User: What is the target, and where does the binder sit on it?

Model: It is a NUDIX hydrolase from Haloarculaceae. The binder, a nanobody, covers a helical face and the neighbouring strands and loops. All structures and outcomes here are computed predictions, untested by experiment.

User: Here are the sequences, each numbered sequentially rather than by an antibody scheme.

Target: MYRSNAAARLRRHVGALLSDLAAEHGELEVVRRRWDADPASYDALAEAFEAFDVVGGATARVRDPEGRLLLVRRADGPWADPGDARRPGEDYRECARRAVREATGIAARLDDLTAVHVHVAEDPFDRPPLPDPALVFEATPQRGGAPTPVPGDGVTAADWFRPDDLPADLLYEDLRPAVPDVR

Starting binder: DVQLVESGGGLVQPGGSLRLSCAASGRTSGINLMGWFRQAPGKEREFIGAIIVADGTTYYALSEKGRFTISRDNSKNTLYLQMNSLRPEDTAVYYCAALSKTNWIFDWRLYWGQGTLVTVSS

Backbone model:
């Protein structure tokens, strides 16, 4: 029986990361989001960590002074906050700032780390699930107002949205305000 | 999808040099990283080094002792591995890999070439 499993090493690494973030930030929200991964996608997560030292990424929820949220869309996919995988040698704050700039041309000033969305790839054949953490930062435009975004880095649309008028097709529904009880 | 095709392998004498190429085609606009790996018979696949596509920064395995250089040409989509001072223990199948974004944040794909054989022998 062989040992050494890239998946096990990835899980340990992410566990240590989450522990360190909790110690640093105190009250950090950790949201687990399960995904059914095909076998190739599952393998790609473990191998990206082992081969390229790529684990996790960061997103920024960039709000202008009027509370509008900066969102991006790739191809025919849903709208989402700008984000990207962390590069080797990059910390997660650098990752978030870079993701915003590359996707939209906007320079953002990061505020608090408020959440980690741990995407958990589930293999249908009973291999242990793999975590892929996305650190979620609050942010504002570095220059005032709501600069016009310029889509880049594979983004096909980028725009500012009012919180009460977000696109119907969002990657994560937690961006929507709670629906008031009208009855 | 992304397709990767390695070339430049062959038989070489100890102390010699080879330059491997990896041509990327298909939906290459989302490639974030490209790298070189090798697998000797009976051994696990071994990381050699990688390049960040956006800024050209290179990284090498700690075991790599400076005999190999990774580069990418200005027309992009082609990755190179320059191998110098080759030794018999460098005999392996050499693989190119690309890490790409698909159409979702954090929905990554890893693509592999079919490999090119390098044999270092007297």
């Amino acid at each position: 029986m062989y040992r050494s499993n890239a998946a096990a090493r990835l899980r340990r690494h992410v566990g240590a990361l989450l522990s360190d973030l909790a110690a640093e930030h105190g009250e950090l929200e950790v949201v687990r989001r399960r995904w059914d991964a095909d076998p190739a996608s599952y393998d790609a997560l473990a191998e990206a960590f082992e081969a390229f030292d790529v684990v996790g990424g960061a997103t920024a929820r960039v709000r202008d002074p009027e509370g509008r949220l900066l969102l991006v869309r790739r191809a025919d996919g849903p709208w989402a906050d700008p984000g990207d995988a962390r590069r080797p040698g990059e910390d997660y704050r650098e990752c978030a700032r870079r993701a915003v700039r590359e996707a939209t041309g906007i320079a953002a000033r990061l505020d608090d780390l408020t959440a980690v969305h741990v995407h958990v790839a589930e293999d249908p054949f009973d291999r242990p699930p793999l975590p892929d953490p996305a650190l979620v930062f609050e942010a504002t435009p570095q220059r005032g107002g709501a600069p016009t975004p310029v889509p880049g880095d594979g983004v096909t649309a980028a725009d500012w949205f009012r919180p009460d008028d977000l696109p119907a097709d969002l990657l994560y529904e937690d961006l929507r305000p709670a629906v008031p009880d009208v009855r | 999808d992304v397709q990767l095709v390695e070339s430049g392998g062959g038989l070489v004498q100890p102390g010699g040099s080879l330059r491997l190429s990896c041509a990327a085609s298909g939906r290459t606009s989302g490639i974030n990283l490209m790298g070189w790996f090798r697998q000797a018979p009976g051994k696990e696949r071994e990381f050699i080094g990688a390049i960040i596509v956006a800024d050209g920064t290179t990284y090498y395995a700690l075991s790599e002792k400076g005999r190999f250089t990774i580069s990418r040409d200005n027309s992009k989509n082609t990755l190179y591995l320059q191998m110098n001072s080759l030794r018999p223990e460098d005999t392996a199948v050499y693989y190119c890999a690309a890490l790409s974004k698909t159409n979702w944040i954090f929905d990554w794909r890893l693509y592999w070439g079919q490999g090119t054989l390098v044999t270092v022998s007297s």

Each variant is compared with the parent, the best design so far. Consider L to W at binder position 110. Does it raise, lower, or preserve binding?

Model: It lowers predicted binding sharply. In CDR3, L110 rests against A44 and E47 of the target helix. With tryptophan, no reliable binding arrangement emerges, perhaps because the double ring is too bulky.

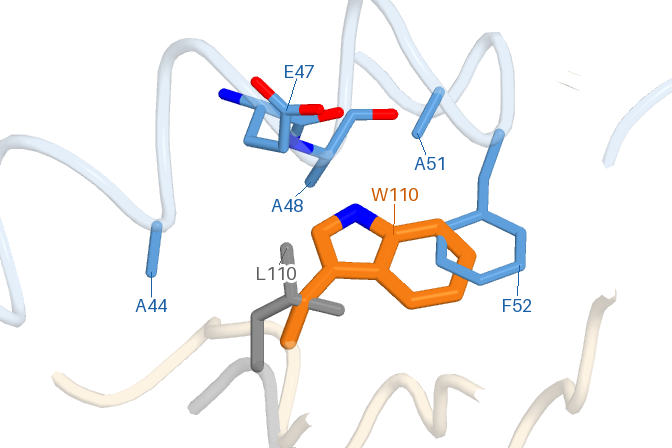
L to W at position 110, overlaid on the parent's pose, with the old side chain gray, the new one orange, and target A44, E47, A48, A51 and F52 blue. Only one of the repeated predictions is pictured each time, with dashes for its possible hydrogen bonds; only those that persist from model to model count as bonds in the text.

User: What's the likely effect of L to I at position 33 with L to F at position 110?

Model: Likely a large gain in binding, and this variant becomes the parent. Position 33, in CDR1, touches target F52 either way. F110 keeps target A44 and E47 and adds A48, A51 and F52, while binder W108 gains a backbone hydrogen bond to target S41. A single flat ring plausibly suits this alanine-rich face, though neither mutation is seen alone.

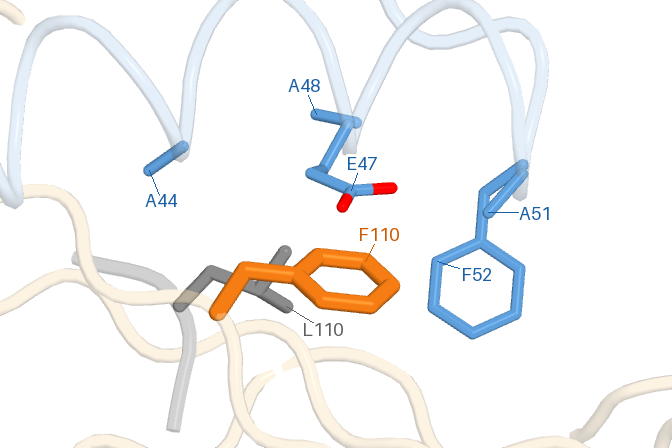
L to F at position 110, beside target A44, E47, A48, A51 and F52.

User: If you tried W to N at position 104, what outcome would you anticipate?

Model: A steep decline in predicted binding. In the parent's CDR3, W104 lies across target T59, G83, D84 and A134. Asparagine holds no lasting contact, probably being too small and polar to cover that patch.

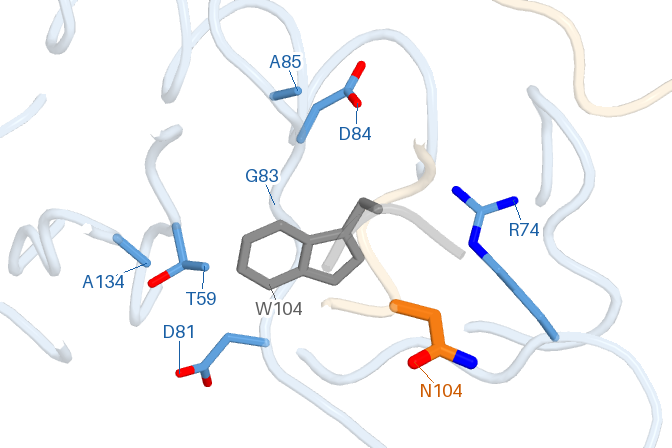
W to N at position 104, near target T59, G83, D84 and A134.

User: Say whether W to Y at position 104 with F to I at position 110 hurts or helps.

Model: It hurts, by prediction. Y104 leaves the tryptophan's patch for target P78, and I110 reaches only A44 and E47 on the target helix. Both smaller side chains cover less, so either could be responsible.

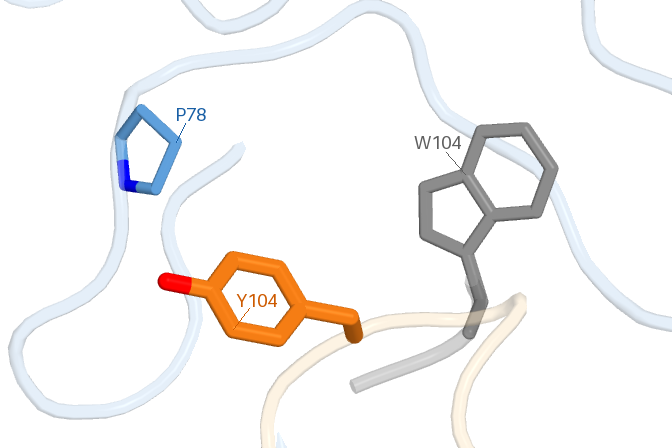
W to Y at position 104, near target P78, with the parent overlaid on the variant's pose.

User: Statement: I to P at position 105 would impair recognition of the target. True?

Model: Not true; recognition is predicted to improve, and the mutation is kept. Both residues lean on target H119, while binder W112 now touches and hydrogen-bonds to target E47. Proline may stiffen CDR3 in a favorable shape.

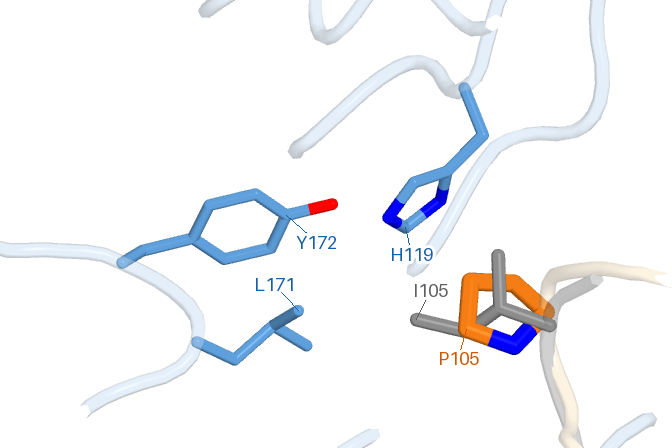
I to P at position 105, beside target H119, L171 and Y172.

User: Does Y to A at position 59 with A to L at position 98 make this a better binder?

Model: No, it is predicted to be worse, and it docks differently. In CDR2, Y59 hydrogen-bonds to the backbone of target F52 and touches P88; alanine only rests against F52. At the base of CDR3, A98 grazes F52, whereas leucine finds no stable partner. The two effects cannot be separated.

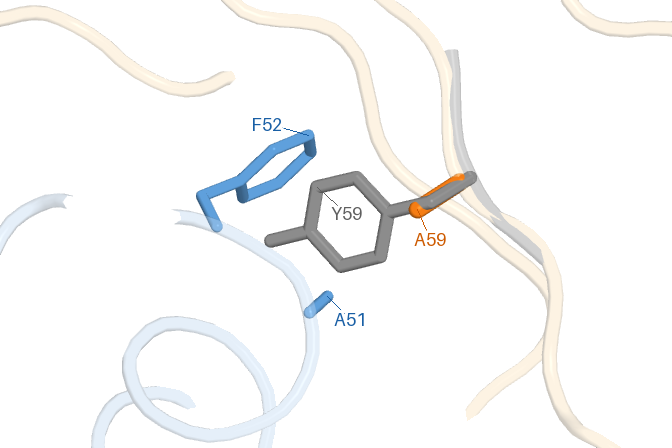
Y to A at position 59, near target A51 and F52, with the parent overlaid on the variant's pose.

User: Consider T to I at position 57. Does it raise, lower, or preserve binding?

Model: It roughly preserves predicted binding, so the parent stays. Neither side chain at this CDR2 position engages the target consistently.

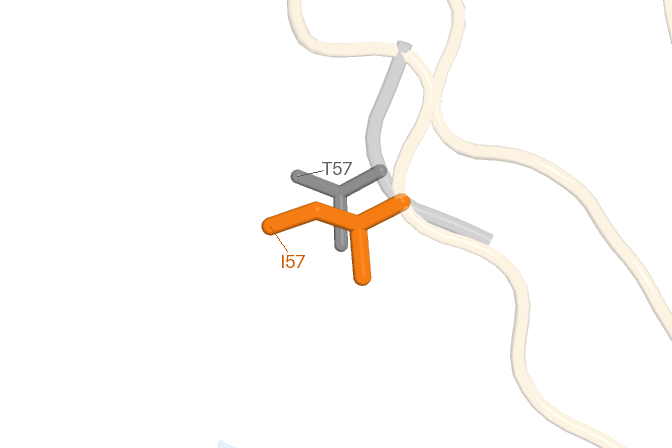
T to I at position 57, with no target residue close enough to show.

User: What's the likely effect of A to K at position 97?

Model: Likely a large loss in binding. A97, at the start of CDR3, only brushes target F52, and the lysine variant has no dependable placement. A long, charged side chain may not fit so near the nanobody's core.

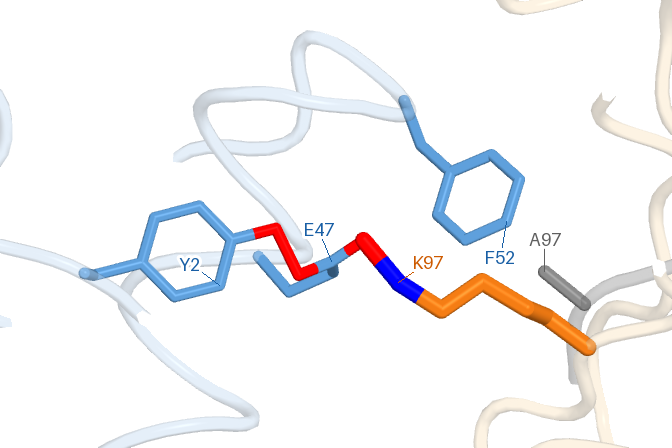
A to K at position 97, with target Y2, E47 and F52.

User: If you tried G to M at position 35 with D to E at position 55, what would you anticipate?

Model: A large decline in modelled binding. G35, in CDR1, skims target F52; methionine instead meets A44, E47 and A48. The binder shifts, and its framework residues F37 and F47 lose target F52. In CDR2, D55 pairs with target R87, while E55 merely grazes P88. Crowding, the lost salt bridge, or both could be at fault.

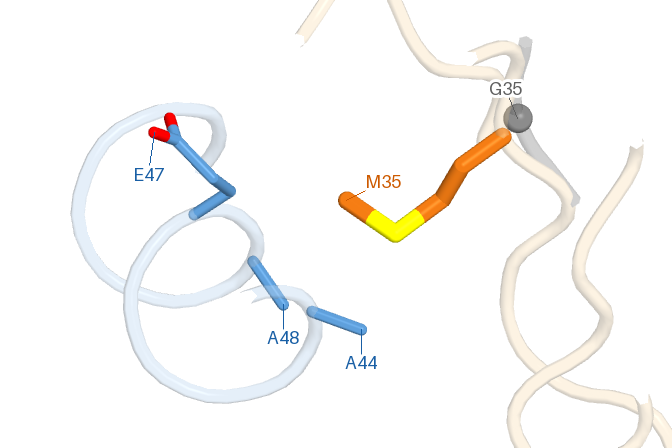
G to M at position 35, near target A44, E47 and A48, with the parent overlaid on the variant's pose.

User: Say whether F to E at position 106 hurts or helps.

Model: It hurts predicted binding badly. F106, in CDR3, nestles against target W35, H119 and L171, and glutamate retains only W35. Binder W104 also loses target T59 and G83. A charge probably suits this largely nonpolar patch poorly.

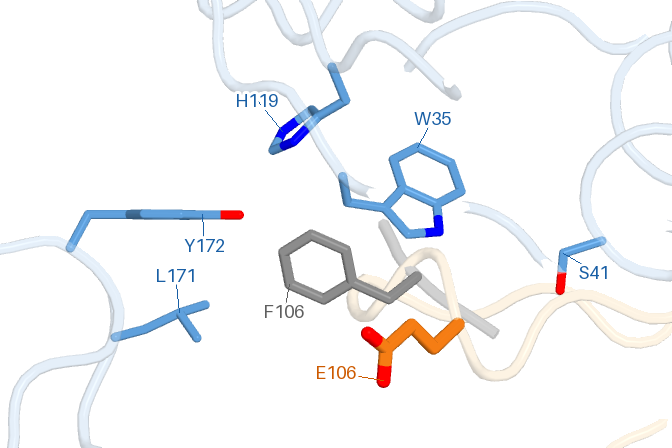
F to E at position 106, beside target W35, H119 and L171.

User: Statement: P to L at position 105 would impair recognition. True?

Model: True, recognition is expected to suffer greatly. Proline sits against target H119, whereas leucine only skims H119, L171 and Y172. Binder F106 loses target L171, and W108 its hydrogen bond to target S41. Since proline also beats isoleucine, loop shape seems to matter more here than hydrophobic bulk.

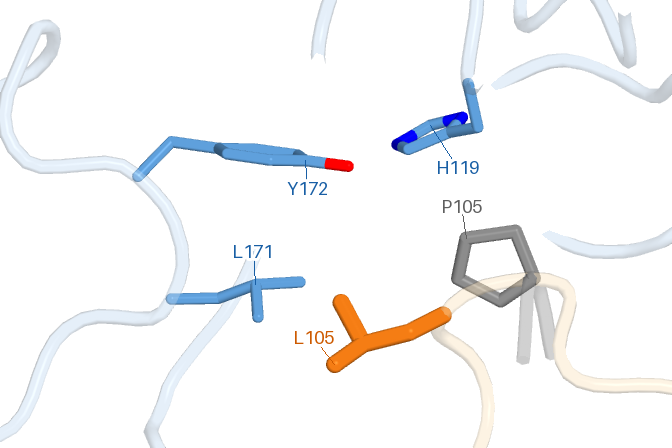
P to L at position 105, beside target H119, L171 and Y172.

User: Does L to M at position 99 with W to I at position 104 make this a better binder?

Model: No, a far worse one in the predictions. In CDR3, L99 touches target A48, F52 and V54, but methionine keeps only F52. W104 spans target G57, T59, G83, D84, A85 and A134, while isoleucine just brushes P78 and L171. That echoes the other replacements of W104, although methionine may contribute.

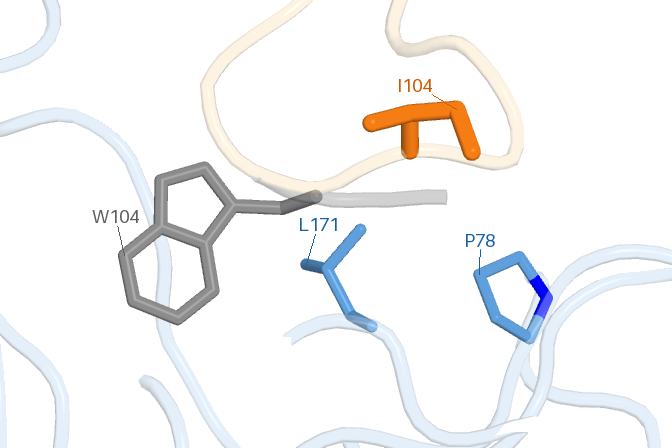
W to I at position 104, near target P78 and L171, with the parent overlaid on the variant's pose.

User: Consider K to I at position 101. Does it raise, lower, or preserve binding?

Model: It raises predicted binding, giving a new parent. K101, in CDR3, forms a salt bridge with target D84 and rests on A85; isoleucine only grazes A85. Those contacts do not explain the gain. It may be indirect, as binder W108 trades target A85 for packing against S41 and D132.

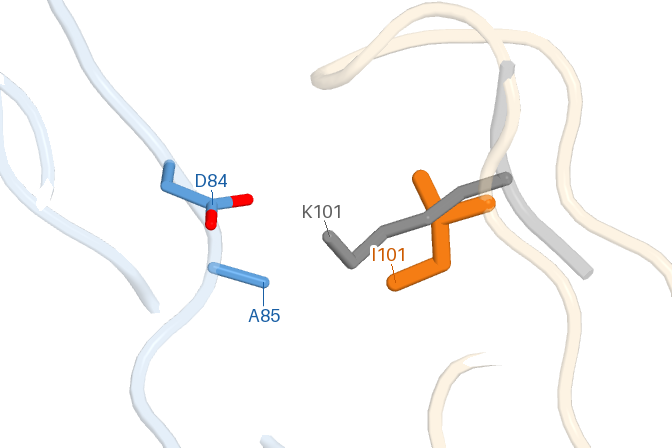
K to I at position 101, beside target D84 and A85.

User: What's the likely effect of Y to R at position 59?

Model: Likely no real change, and the parent keeps tyrosine. Arginine still touches target P88 but loses the hydrogen bond to the F52 backbone, suggesting that bond is dispensable.

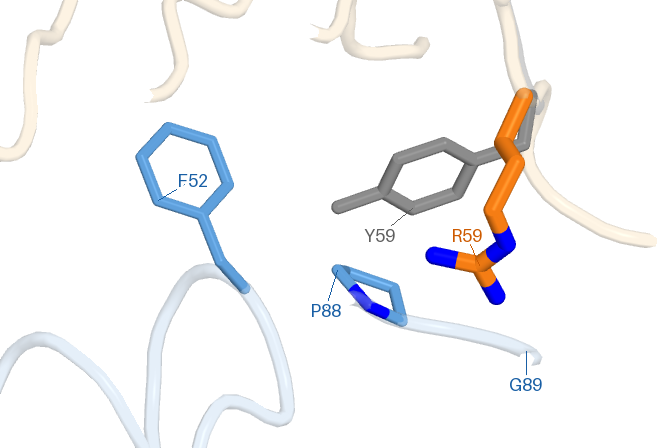
Y to R at position 59, beside target F52, P88 and G89.

User: If you tried G to N at position 35 with D to L at position 107, what would you anticipate?

Model: A large decline in predicted binding. Asparagine presses on target F52, which glycine only skims, and binder F37 loses that contact. The salt bridge from binder D55 to target R87 also goes. In CDR3, D107 lightly touches target W35 and S41, and leucine only S41. Crowding at position 35 is plausible, but neither mutation there is made alone.

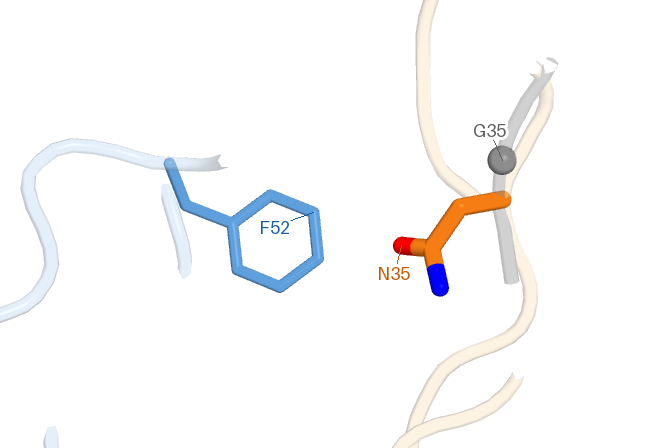
G to N at position 35, beside target F52.

User: Which design is best overall?

Model: The one carrying L to I at position 33, K to I at position 101, I to P at position 105 and L to F at position 110. It is predicted to bind far better than the start, with a confidently modelled interface.

Its sequence: DVQLVESGGGLVQPGGSLRLSCAASGRTSGINIMGWFRQAPGKEREFIGAIIVADGTTYYALSEKGRFTISRDNSKNTLYLQMNSLRPEDTAVYYCAALSITNWPFDWRFYWGQGTLVTVSS

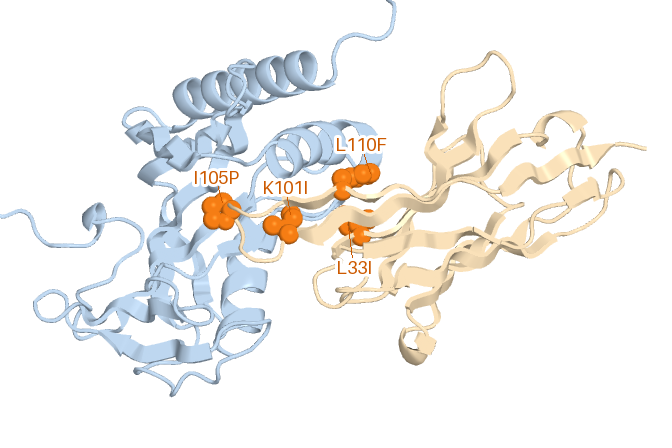
The whole final complex, with the target pale blue, the binder pale orange, and side chains that differ from the start as orange spheres.

User: What does this target want from a binder?

Model: The predictions favor a hydrophobic cradle around target F52, built from binder I33, F37, F47, A50, L99 and F110. In CDR3 they favor matched aromatics: phenylalanine at 110 on the helix, tryptophan at 104 over target T59 and G83, and phenylalanine at 106 against target W35 and L171. Proline is preferred at 105, and isoleucine over lysine at 101. Binder W108 packs broadly, while D55, R109 and W112 make polar contacts with target R87, D38 and E47 respectively, though none of these is varied alone. Position 57 tolerates isoleucine, and 59 arginine.

The predictions disfavor smaller residues at 104, leucine at 105, glutamate at 106, tryptophan at 110, lysine at 97 and, less certainly, added bulk at 35.